Q: A lysine on a helix of the target, an XRE family transcriptional regulator, lies against two aromatic rings of a modelled nanobody.

The target is: MNNSKKYAQSYSRFEQILKKKGITSYRVATDLNFSPMLLSDWKRDKSKPKLDTMIKIASYLGEPVESFVD

The starting nanobody is: QVQLVESGGGLVQTGDSLRLSCAASGRTSGIVPMGWFRQAPGKERELVAAIDVRDGYAYYADFAKGRFTISRDNAKNMLYLRMSSLKPEDTAVYYCAAFVVRRSGGRRKAEYYWGQGTQVTVSS

Modelled complex:
Amino acid sequence: MNNSKKYAQSYSRFEQILKKKGITSYRVATDLNFSPMLLSDWKRDKSKPKLDTMIKIASYLGEPVESFVD
Amino acid sequence: QVQLVESGGGLVQTGDSLRLSCAASGRTSGIVPMGWFRQAPGKERELVAAIDVRDGYAYYADFAKGRFTISRDNAKNMLYLRMSSLKPEDTAVYYCAAFVVRRSGGRRKAEYYWGQGTQVTVSS
Repeated sequence: MNNSKKYAQSYSRFEQILKKKGITSYRVATDLNFSPMLLSDWKRDKSKPKLDTMIKIASYLGEPVESFVD
Repeated sequence: QVQLVESGGGLVQTGDSLRLSCAASGRTSGIVPMGWFRQAPGKERELVAAIDVRDGYAYYADFAKGRFTISRDNAKNMLYLRMSSLKPEDTAVYYCAAFVVRRSGGRRKAEYYWGQGTQVTVSS
């Protein structure tokens, strides 16, 4: 298996977690000082967050990184 | 405010091992992951490894898996990176980082803290 291959990170799992926690994606981007384009690109399936970005999102939301993978 | 001080860098030969240390001080409550990043000349800073201070779960960049081990001593507020089988391409400045999430007025806030870095140079 290629060790650089990322698991399929899922924007829909991210949305489900946000809904459960009552947090907007705008709040996440603002509090983590991300470009608005980062989450927009993820939602549109143009790119996926890198591991360090996913660690920050997961930590901010109080979730393990595995929660964001299908 | 969190202060991070790295140590343990130096000049080593290919195949050597080296242990980096990071001492955290100040308002350390609220740290969630701590980690190591590195930056080689002309390259962007990249994650090496991170550890969740709550349960000790470790995350590694692909190039670090099998060669590097991140660990933390919570009692001493120390973060470590043991690097083995070092290669010239591991030459970089290594930075300790802490990611802090705090609640203020019912809102979460995230802050990033960085050390000044320690140089690791691996000769052939």

How are swaps in this binder judged?

A: Structures and binding outcomes alike are computed, with nothing measured at the bench. Each variant is made from the working design, the best so far, and compared with it. Numbering is sequential along each chain and follows no antibody scheme.

Q: What does Arg107Tyr in CDR3 do?

A: It is predicted to be very damaging. Arg107 forms a salt bridge with target Asp31 and lies against target Arg27 despite their like charges. Tyrosine leaves no reliable pose, suggesting that the bridge outweighs any repulsion.

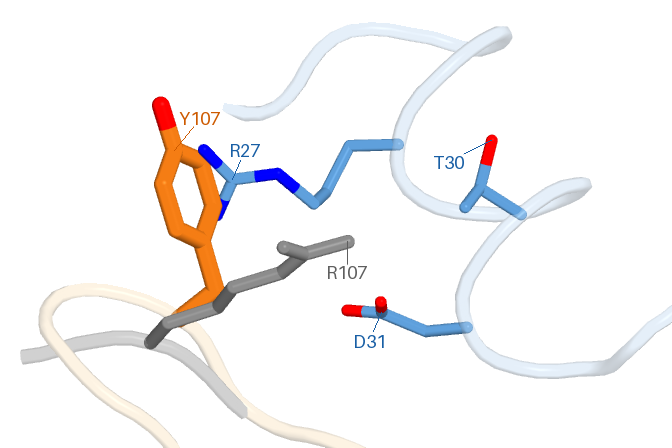
Arg107Tyr is overlaid on the earlier pose, with the old side chain gray, the new orange, and target Arg27, Thr30 and Asp31 blue. Each close-up shows one of several predicted models, with close polar atoms joined by dashes; only those that persist from model to model count as bonds in the text.

Q: And Arg102Phe with Arg108Lys, in the same loop?

A: The pair scores far below the working design. Arg102 has no steady partner, while Arg108 rests on target Tyr60. The variant cannot be placed confidently, and neither swap can be blamed alone.

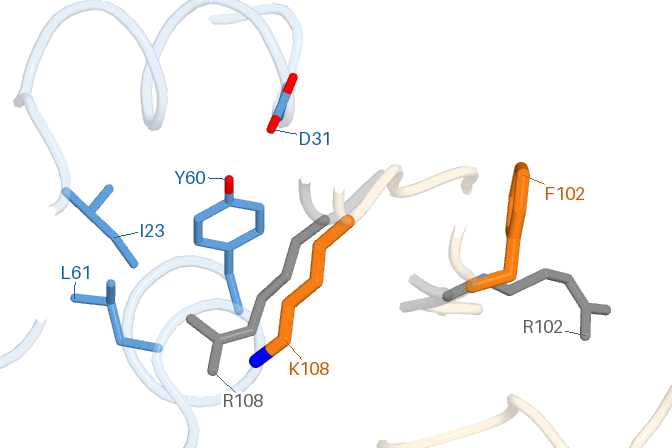
Arg108Lys and Arg102Phe are overlaid on the earlier pose, with target Asp31 and Tyr60.

Q: What about Val32Ser in CDR1, with Phe99Trp, Lys109Gly and Tyr112Phe in CDR3?

A: This variant comes out far behind in the prediction. Val32 meets target Ser59, Phe99 sits against target Leu32, Lys56 and Ser59, Lys109 grazes target Asp31, and Tyr112 leans on target Lys56. Tryptophan may crowd that patch, but the new contacts are uncertain.

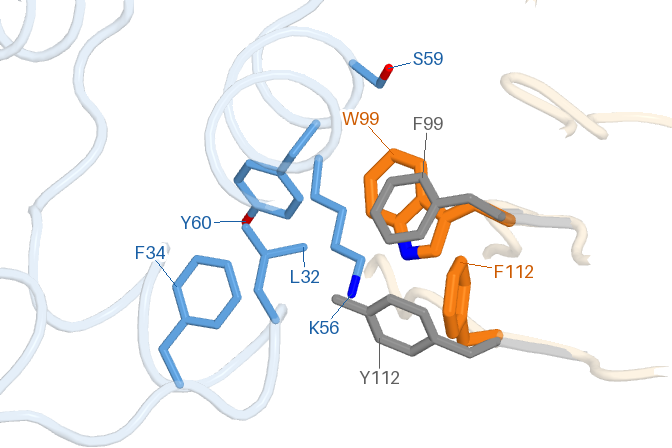
Phe99Trp and Tyr112Phe appear on the earlier pose, with target Leu32, Lys56 and Ser59.

Q: How do Val32Asn and Pro33Val fare in CDR1?

A: They score below the working design. Both original residues touch target Ser59, and Pro33 also meets target Ile55. The swaps could disturb this packing or reshape the loop, though no dependable pose shows which.

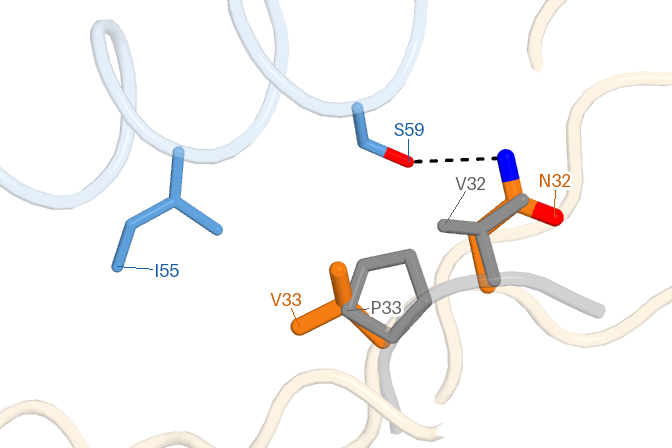
Pro33Val and Val32Asn are shown with target Ile55 and Ser59.

Q: Tyr112Ile alone?

A: The variant is predicted to bind much more weakly. Tyrosine lies against target Lys56, whereas isoleucine yields no clear placement. A branched hydrocarbon may be a poorer neighbour for that positive charge than an aromatic ring.

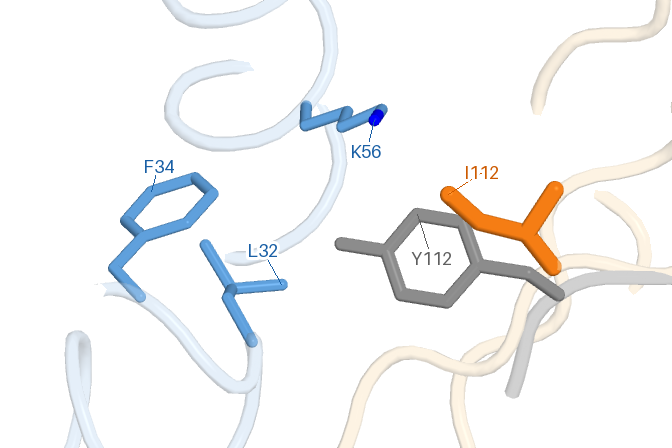
Tyr112Ile is set on the earlier pose beside target Leu32, Phe34 and Lys56.

Q: Suppose Arg54Lys and Tyr57His in CDR2 join Phe99Arg and Arg108Asn?

A: That is predicted to be highly damaging. Arg54 brushes target Gly62 and Tyr57 hydrogen-bonds to target Glu66; these contacts become uncertain, along with the packing of Phe99 and Arg108. Arginine at 99 might repel target Lys56, but it is not tried separately.

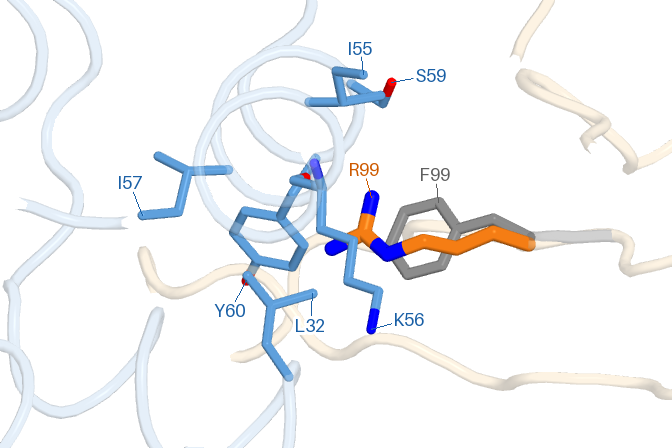
Phe99Arg appears on the earlier pose among target Leu32, Lys56 and Ser59.

Q: What of Pro33Asp, Phe99Ile, Arg108Tyr and Tyr112His?

A: Together they score far below the working design. All four replace residues that pack against the target helix running through Ile55, Lys56, Ser59 and Tyr60. Without a trustworthy pose, the contacts cannot explain more.

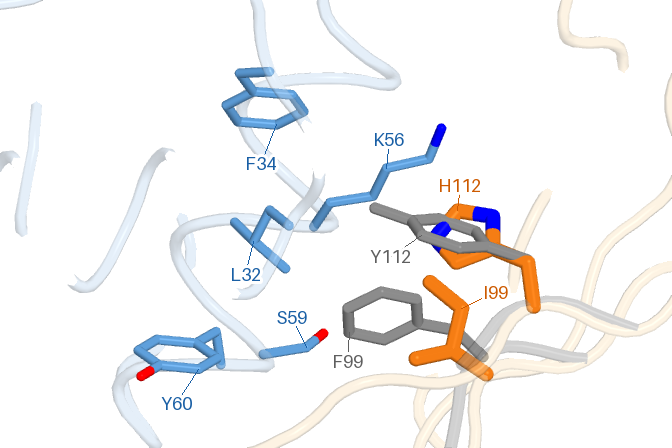
Phe99Ile and Tyr112His are laid on the earlier pose, with target Leu32, Lys56 and Ser59.

Q: And Tyr59Asn in CDR2?

A: It falls far behind in the prediction. The binder's Tyr59 covers target Ile55 and Val65. Asparagine gives no settled pose and is probably too short and polar for this hydrophobic patch.

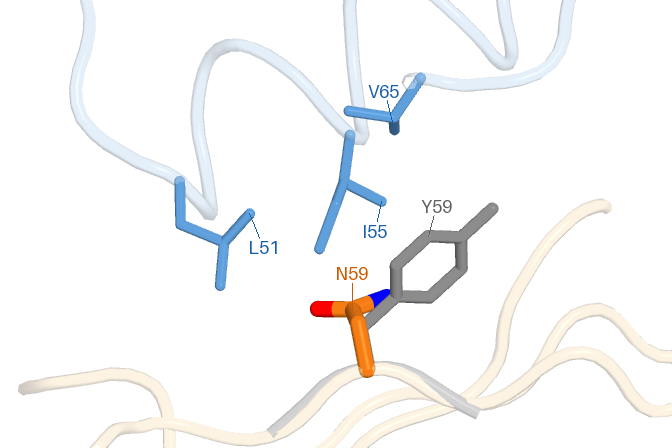
Tyr59Asn is overlaid on the earlier pose near target Leu51, Ile55 and Val65.

Q: How about Pro33Gln with Arg108Ile?

A: Weaker binding is predicted. The swaps alter the packing on target Ile55 and Ser59 in one loop and target Tyr60 in the other. The new arrangement is uncertain, and either could be responsible.

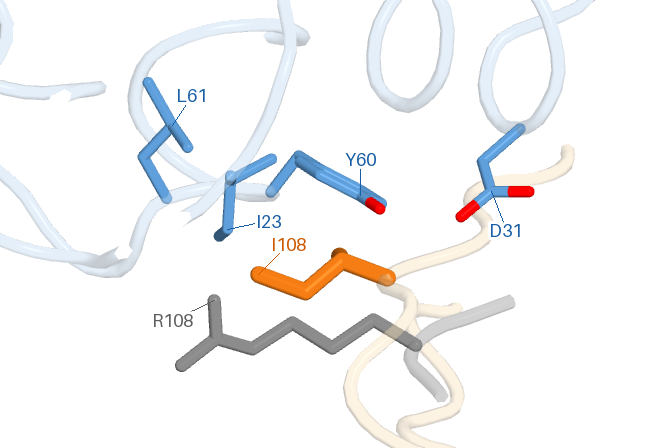
Arg108Ile appears on the earlier pose with target Ile23, Asp31 and Tyr60.

Q: What happens with Ser104Ala in CDR3?

A: It scores far below the working design. Ser104 has no consistent target contact and the variant has no reliable pose, so contacts do not explain this. An effect on loop shape is possible.

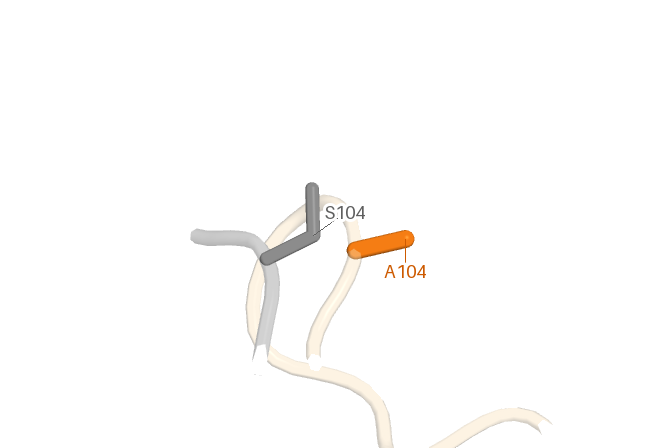
Ser104Ala is shown with no target residue near enough to draw.

Q: Val32Gly, Tyr59Trp, Ala110Tyr and Tyr112Lys together?

A: They are predicted to be very damaging. Glycine removes the side chain meeting target Ser59, and tryptophan enlarges the ring on target Ile55 and Val65. CDR3's Ala110 skims target Asp31, Leu32 and Tyr60, where tyrosine may not fit, while Lys112 could repel target Lys56. No firm pose separates these possibilities.

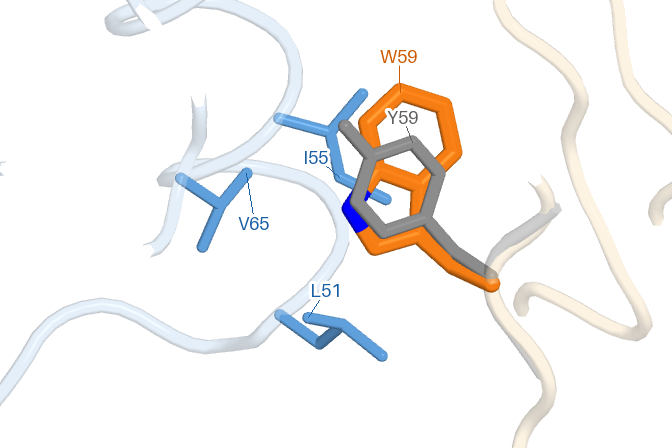
Tyr59Trp is set on the earlier pose beside target Leu51, Ile55 and Val65.

Q: And Phe99His, Val101Tyr, Arg107Asn and Arg108Lys, all in CDR3?

A: This set comes out far behind in the prediction. It removes the charge paired with target Asp31, changes the packing at 99 and 108, and enlarges Val101, which only grazes target Ser59 and Tyr60. Losing the bridge plausibly contributes, as with Arg107Tyr, but the pose is unresolved.

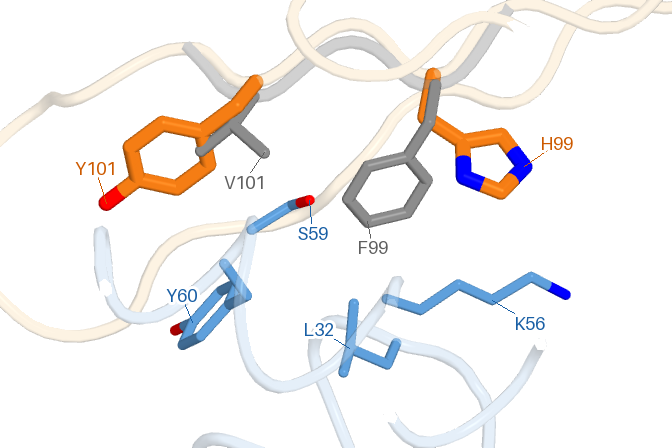
Phe99His and Val101Tyr appear on the earlier pose with target Leu32, Lys56, Ser59 and Tyr60.

Q: What about Tyr57Arg, Val101Ile, Gly106Ala and Tyr112Asp?

A: This variant is predicted to bind more tightly and becomes the working design. Arg57 replaces a hydrogen bond to target Glu66 with a salt bridge and rests on target Pro64. The larger Ile101 settles against target Ser59 and Tyr60. In CDR3, Ala106 gains a backbone hydrogen bond to target Arg27, where glycine had no steady contact. Asp112 trades packing on target Lys56 for a salt bridge. Complementary charges probably help, though the four swaps share the credit.

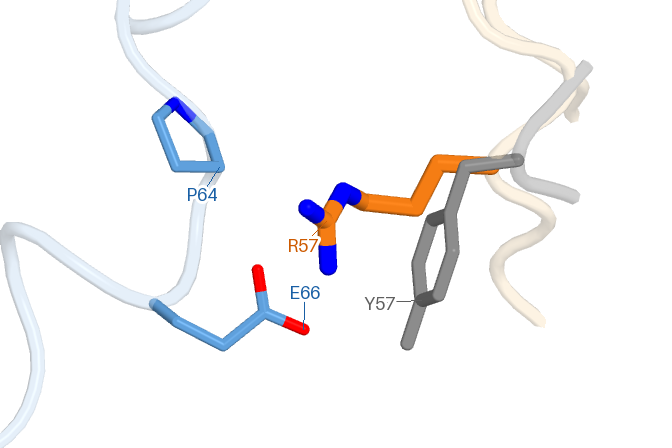
Tyr57Arg is shown with target Pro64 and Glu66.

Q: How do Tyr59Lys, Phe99Ser, Arg108Tyr and Asp112Ile compare?

A: They score far below the new working design. There, besides packing, Tyr59 and Arg108 hydrogen-bond to the backbones of target Val65 and Tyr60 respectively. The variant replaces both, along with the Phe99 ring and the charge facing target Lys56. It has no dependable pose, and any of these losses could matter.

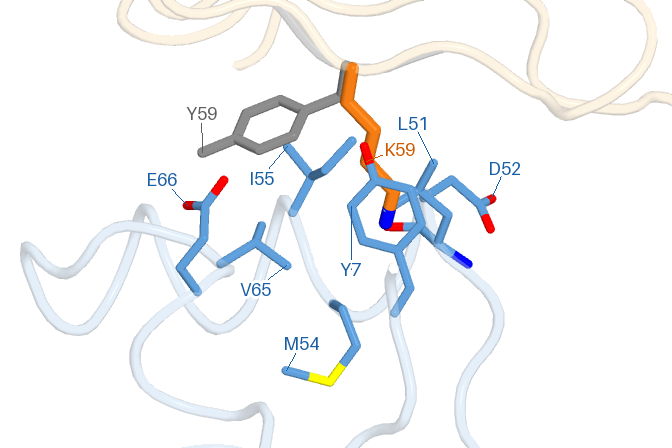
Tyr59Lys is laid on the earlier pose among target Ile55, Val65 and Glu66.

Q: Asp112Gly by itself?

A: Much weaker binding is predicted. Glycine cannot form the salt bridge to target Lys56, and the placement becomes uncertain. That suggests the bridge matters, although added flexibility could also hurt.

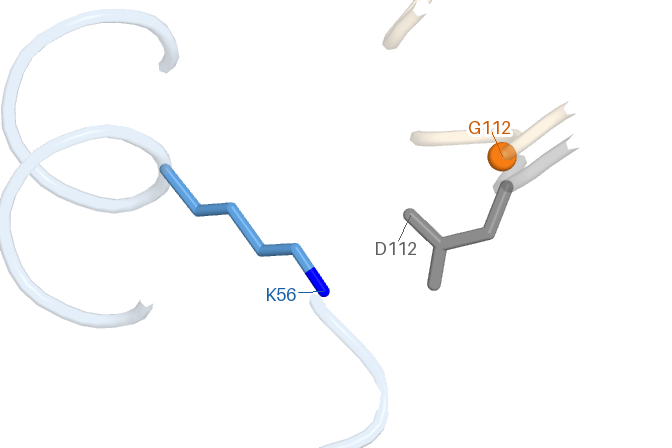
Asp112Gly is shown with target Lys56.

Q: And Arg108Lys by itself?

A: It comes out ahead in the prediction and is kept. Like arginine, lysine lies on target Tyr60 and hydrogen-bonds to its backbone, while Ala106's bond to target Arg27 drops out, so the contacts do not explain the gain. The earlier losses involving this swap may reflect its companions or the different background.

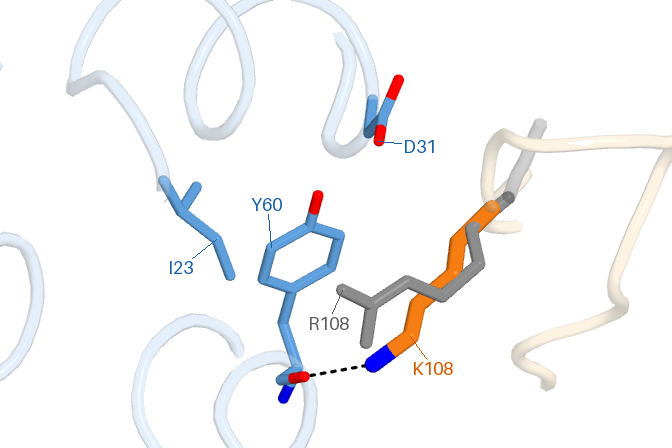
Arg108Lys is shown with target Ile23, Asp31 and Tyr60.

Q: What does Pro33Val do alongside Asp52Ile in CDR2?

A: The pair is predicted to be advantageous and is carried forward. Val33 keeps proline's contact with target Ile55 but not Ser59. The binder's Asp52 had no steady partner, whereas Ile52 lightly touches both. Elsewhere, Tyr59 gains packing and a hydrogen bond with target Glu66, while Val32 and Phe99 stop packing on target Ser59, and Arg57 on target Pro64. A more hydrophobic surface may suit target Ile55, but neither swap is isolated, and Pro33Val fell behind earlier when paired with Val32Asn.

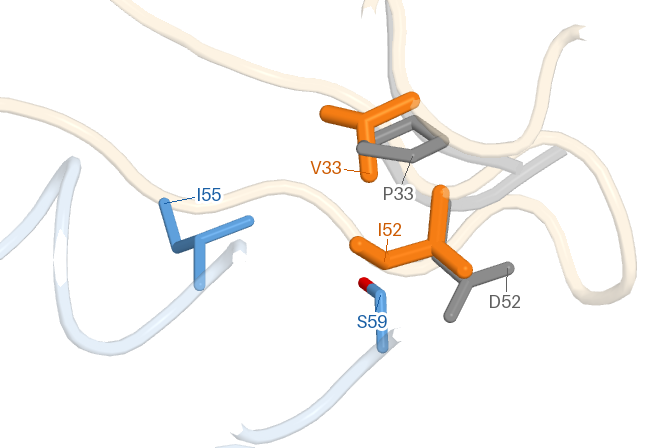
Pro33Val and Asp52Ile are shown with target Ile55 and Ser59.

Q: And Ala50Ser, Ile52Trp and Tyr59Leu in CDR2, with Ala106Val?

A: The variant scores far below the working design. Position 50 still grazes target Ile55. Val106 keeps the backbone bond to target Arg27, which is present again in the working design. Trp52 and Phe99 now press on target Ser59, while framework Leu47 loses its packing on target Asp52. Leu59 meets target Leu51 and Ile55 but gives up tyrosine's packing and hydrogen bonds with target Val65 and Glu66, a plausible but unproven cause.

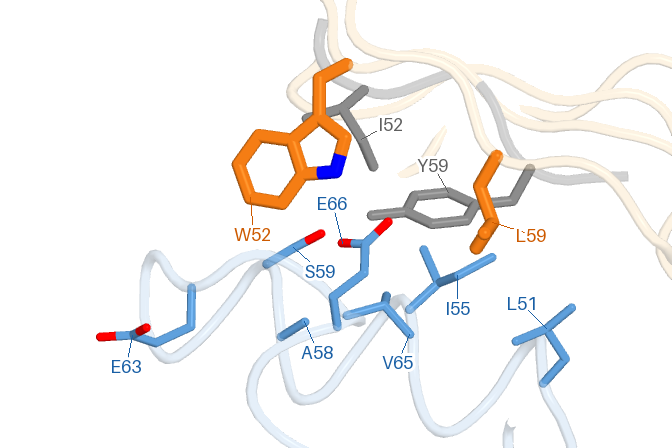
Tyr59Leu and Ile52Trp are shown with target Leu51, Ile55, Ser59, Val65 and Glu66.

Q: What about Phe99Leu, Arg107His, Lys108Tyr and Asp112Arg?

A: They are predicted to be severely damaging. They replace the ring on target Leu32 and Lys56, the lysine on target Tyr60, and the salt-bridge partners of target Asp31 and Lys56. Arg112 may also repel that last residue, though no reliable pose emerges.

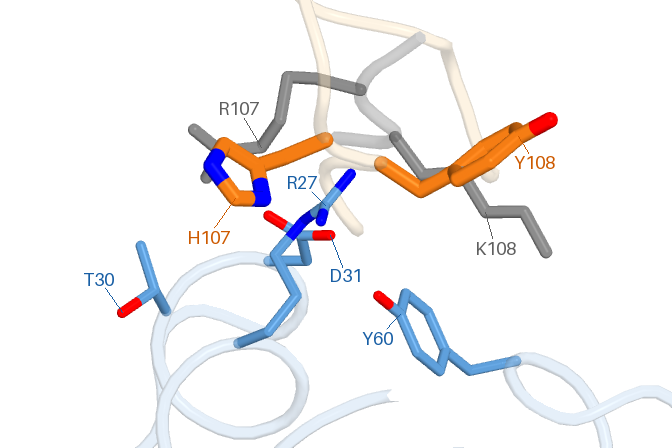
Arg107His and Lys108Tyr appear on the earlier pose with target Arg27, Asp31 and Tyr60.

Q: Which design is best overall?

A: The one carrying Pro33Val, Asp52Ile, Tyr57Arg, Val101Ile, Gly106Ala, Arg108Lys and Tyr112Asp. It scores far above the start, with a confidently predicted interface.

Its sequence is: QVQLVESGGGLVQTGDSLRLSCAASGRTSGIVVMGWFRQAPGKERELVAAIIVRDGRAYYADFAKGRFTISRDNAKNMLYLRMSSLKPEDTAVYYCAAFVIRRSGARKKAEDYWGQGTQVTVSS

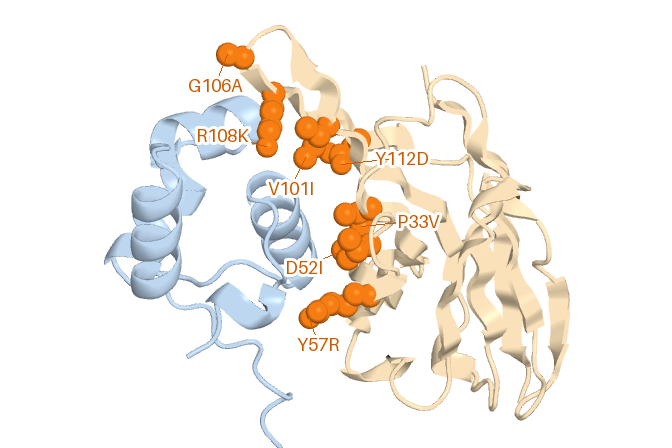
The whole complex shows the target in pale blue, the binder in pale orange and the changed side chains as orange spheres.

Q: So what does this target want from a binder?

A: The predictions favor complementary charges around a hydrophobic centre. Binder Arg57, Arg107, Asp112 and framework Glu44 pair with target Glu66, Asp31, Lys56 and Lys50 respectively.

For packing, they favor nonpolar side chains: Val33 on target Ile55 with Ile52 nearby, Phe99 on target Leu32 and Lys56, and Ile101 on target Tyr60, although these positions are only ever changed in combination. Tyrosine suits binder position 59, offering both a broad ring and hydrogen bonding, and lysine is preferred to arginine at 108. Small alanines at 106 and 110 make backbone hydrogen bonds to target Arg27 and Asp31, while framework Phe37 and Leu47 rest on target Asp52.

The predictions argue against replacing Arg107, putting a short polar residue at 59, or facing target Lys56 with isoleucine or glycine at 112. They also favor keeping Ser104, even though it has no steady contact with the target.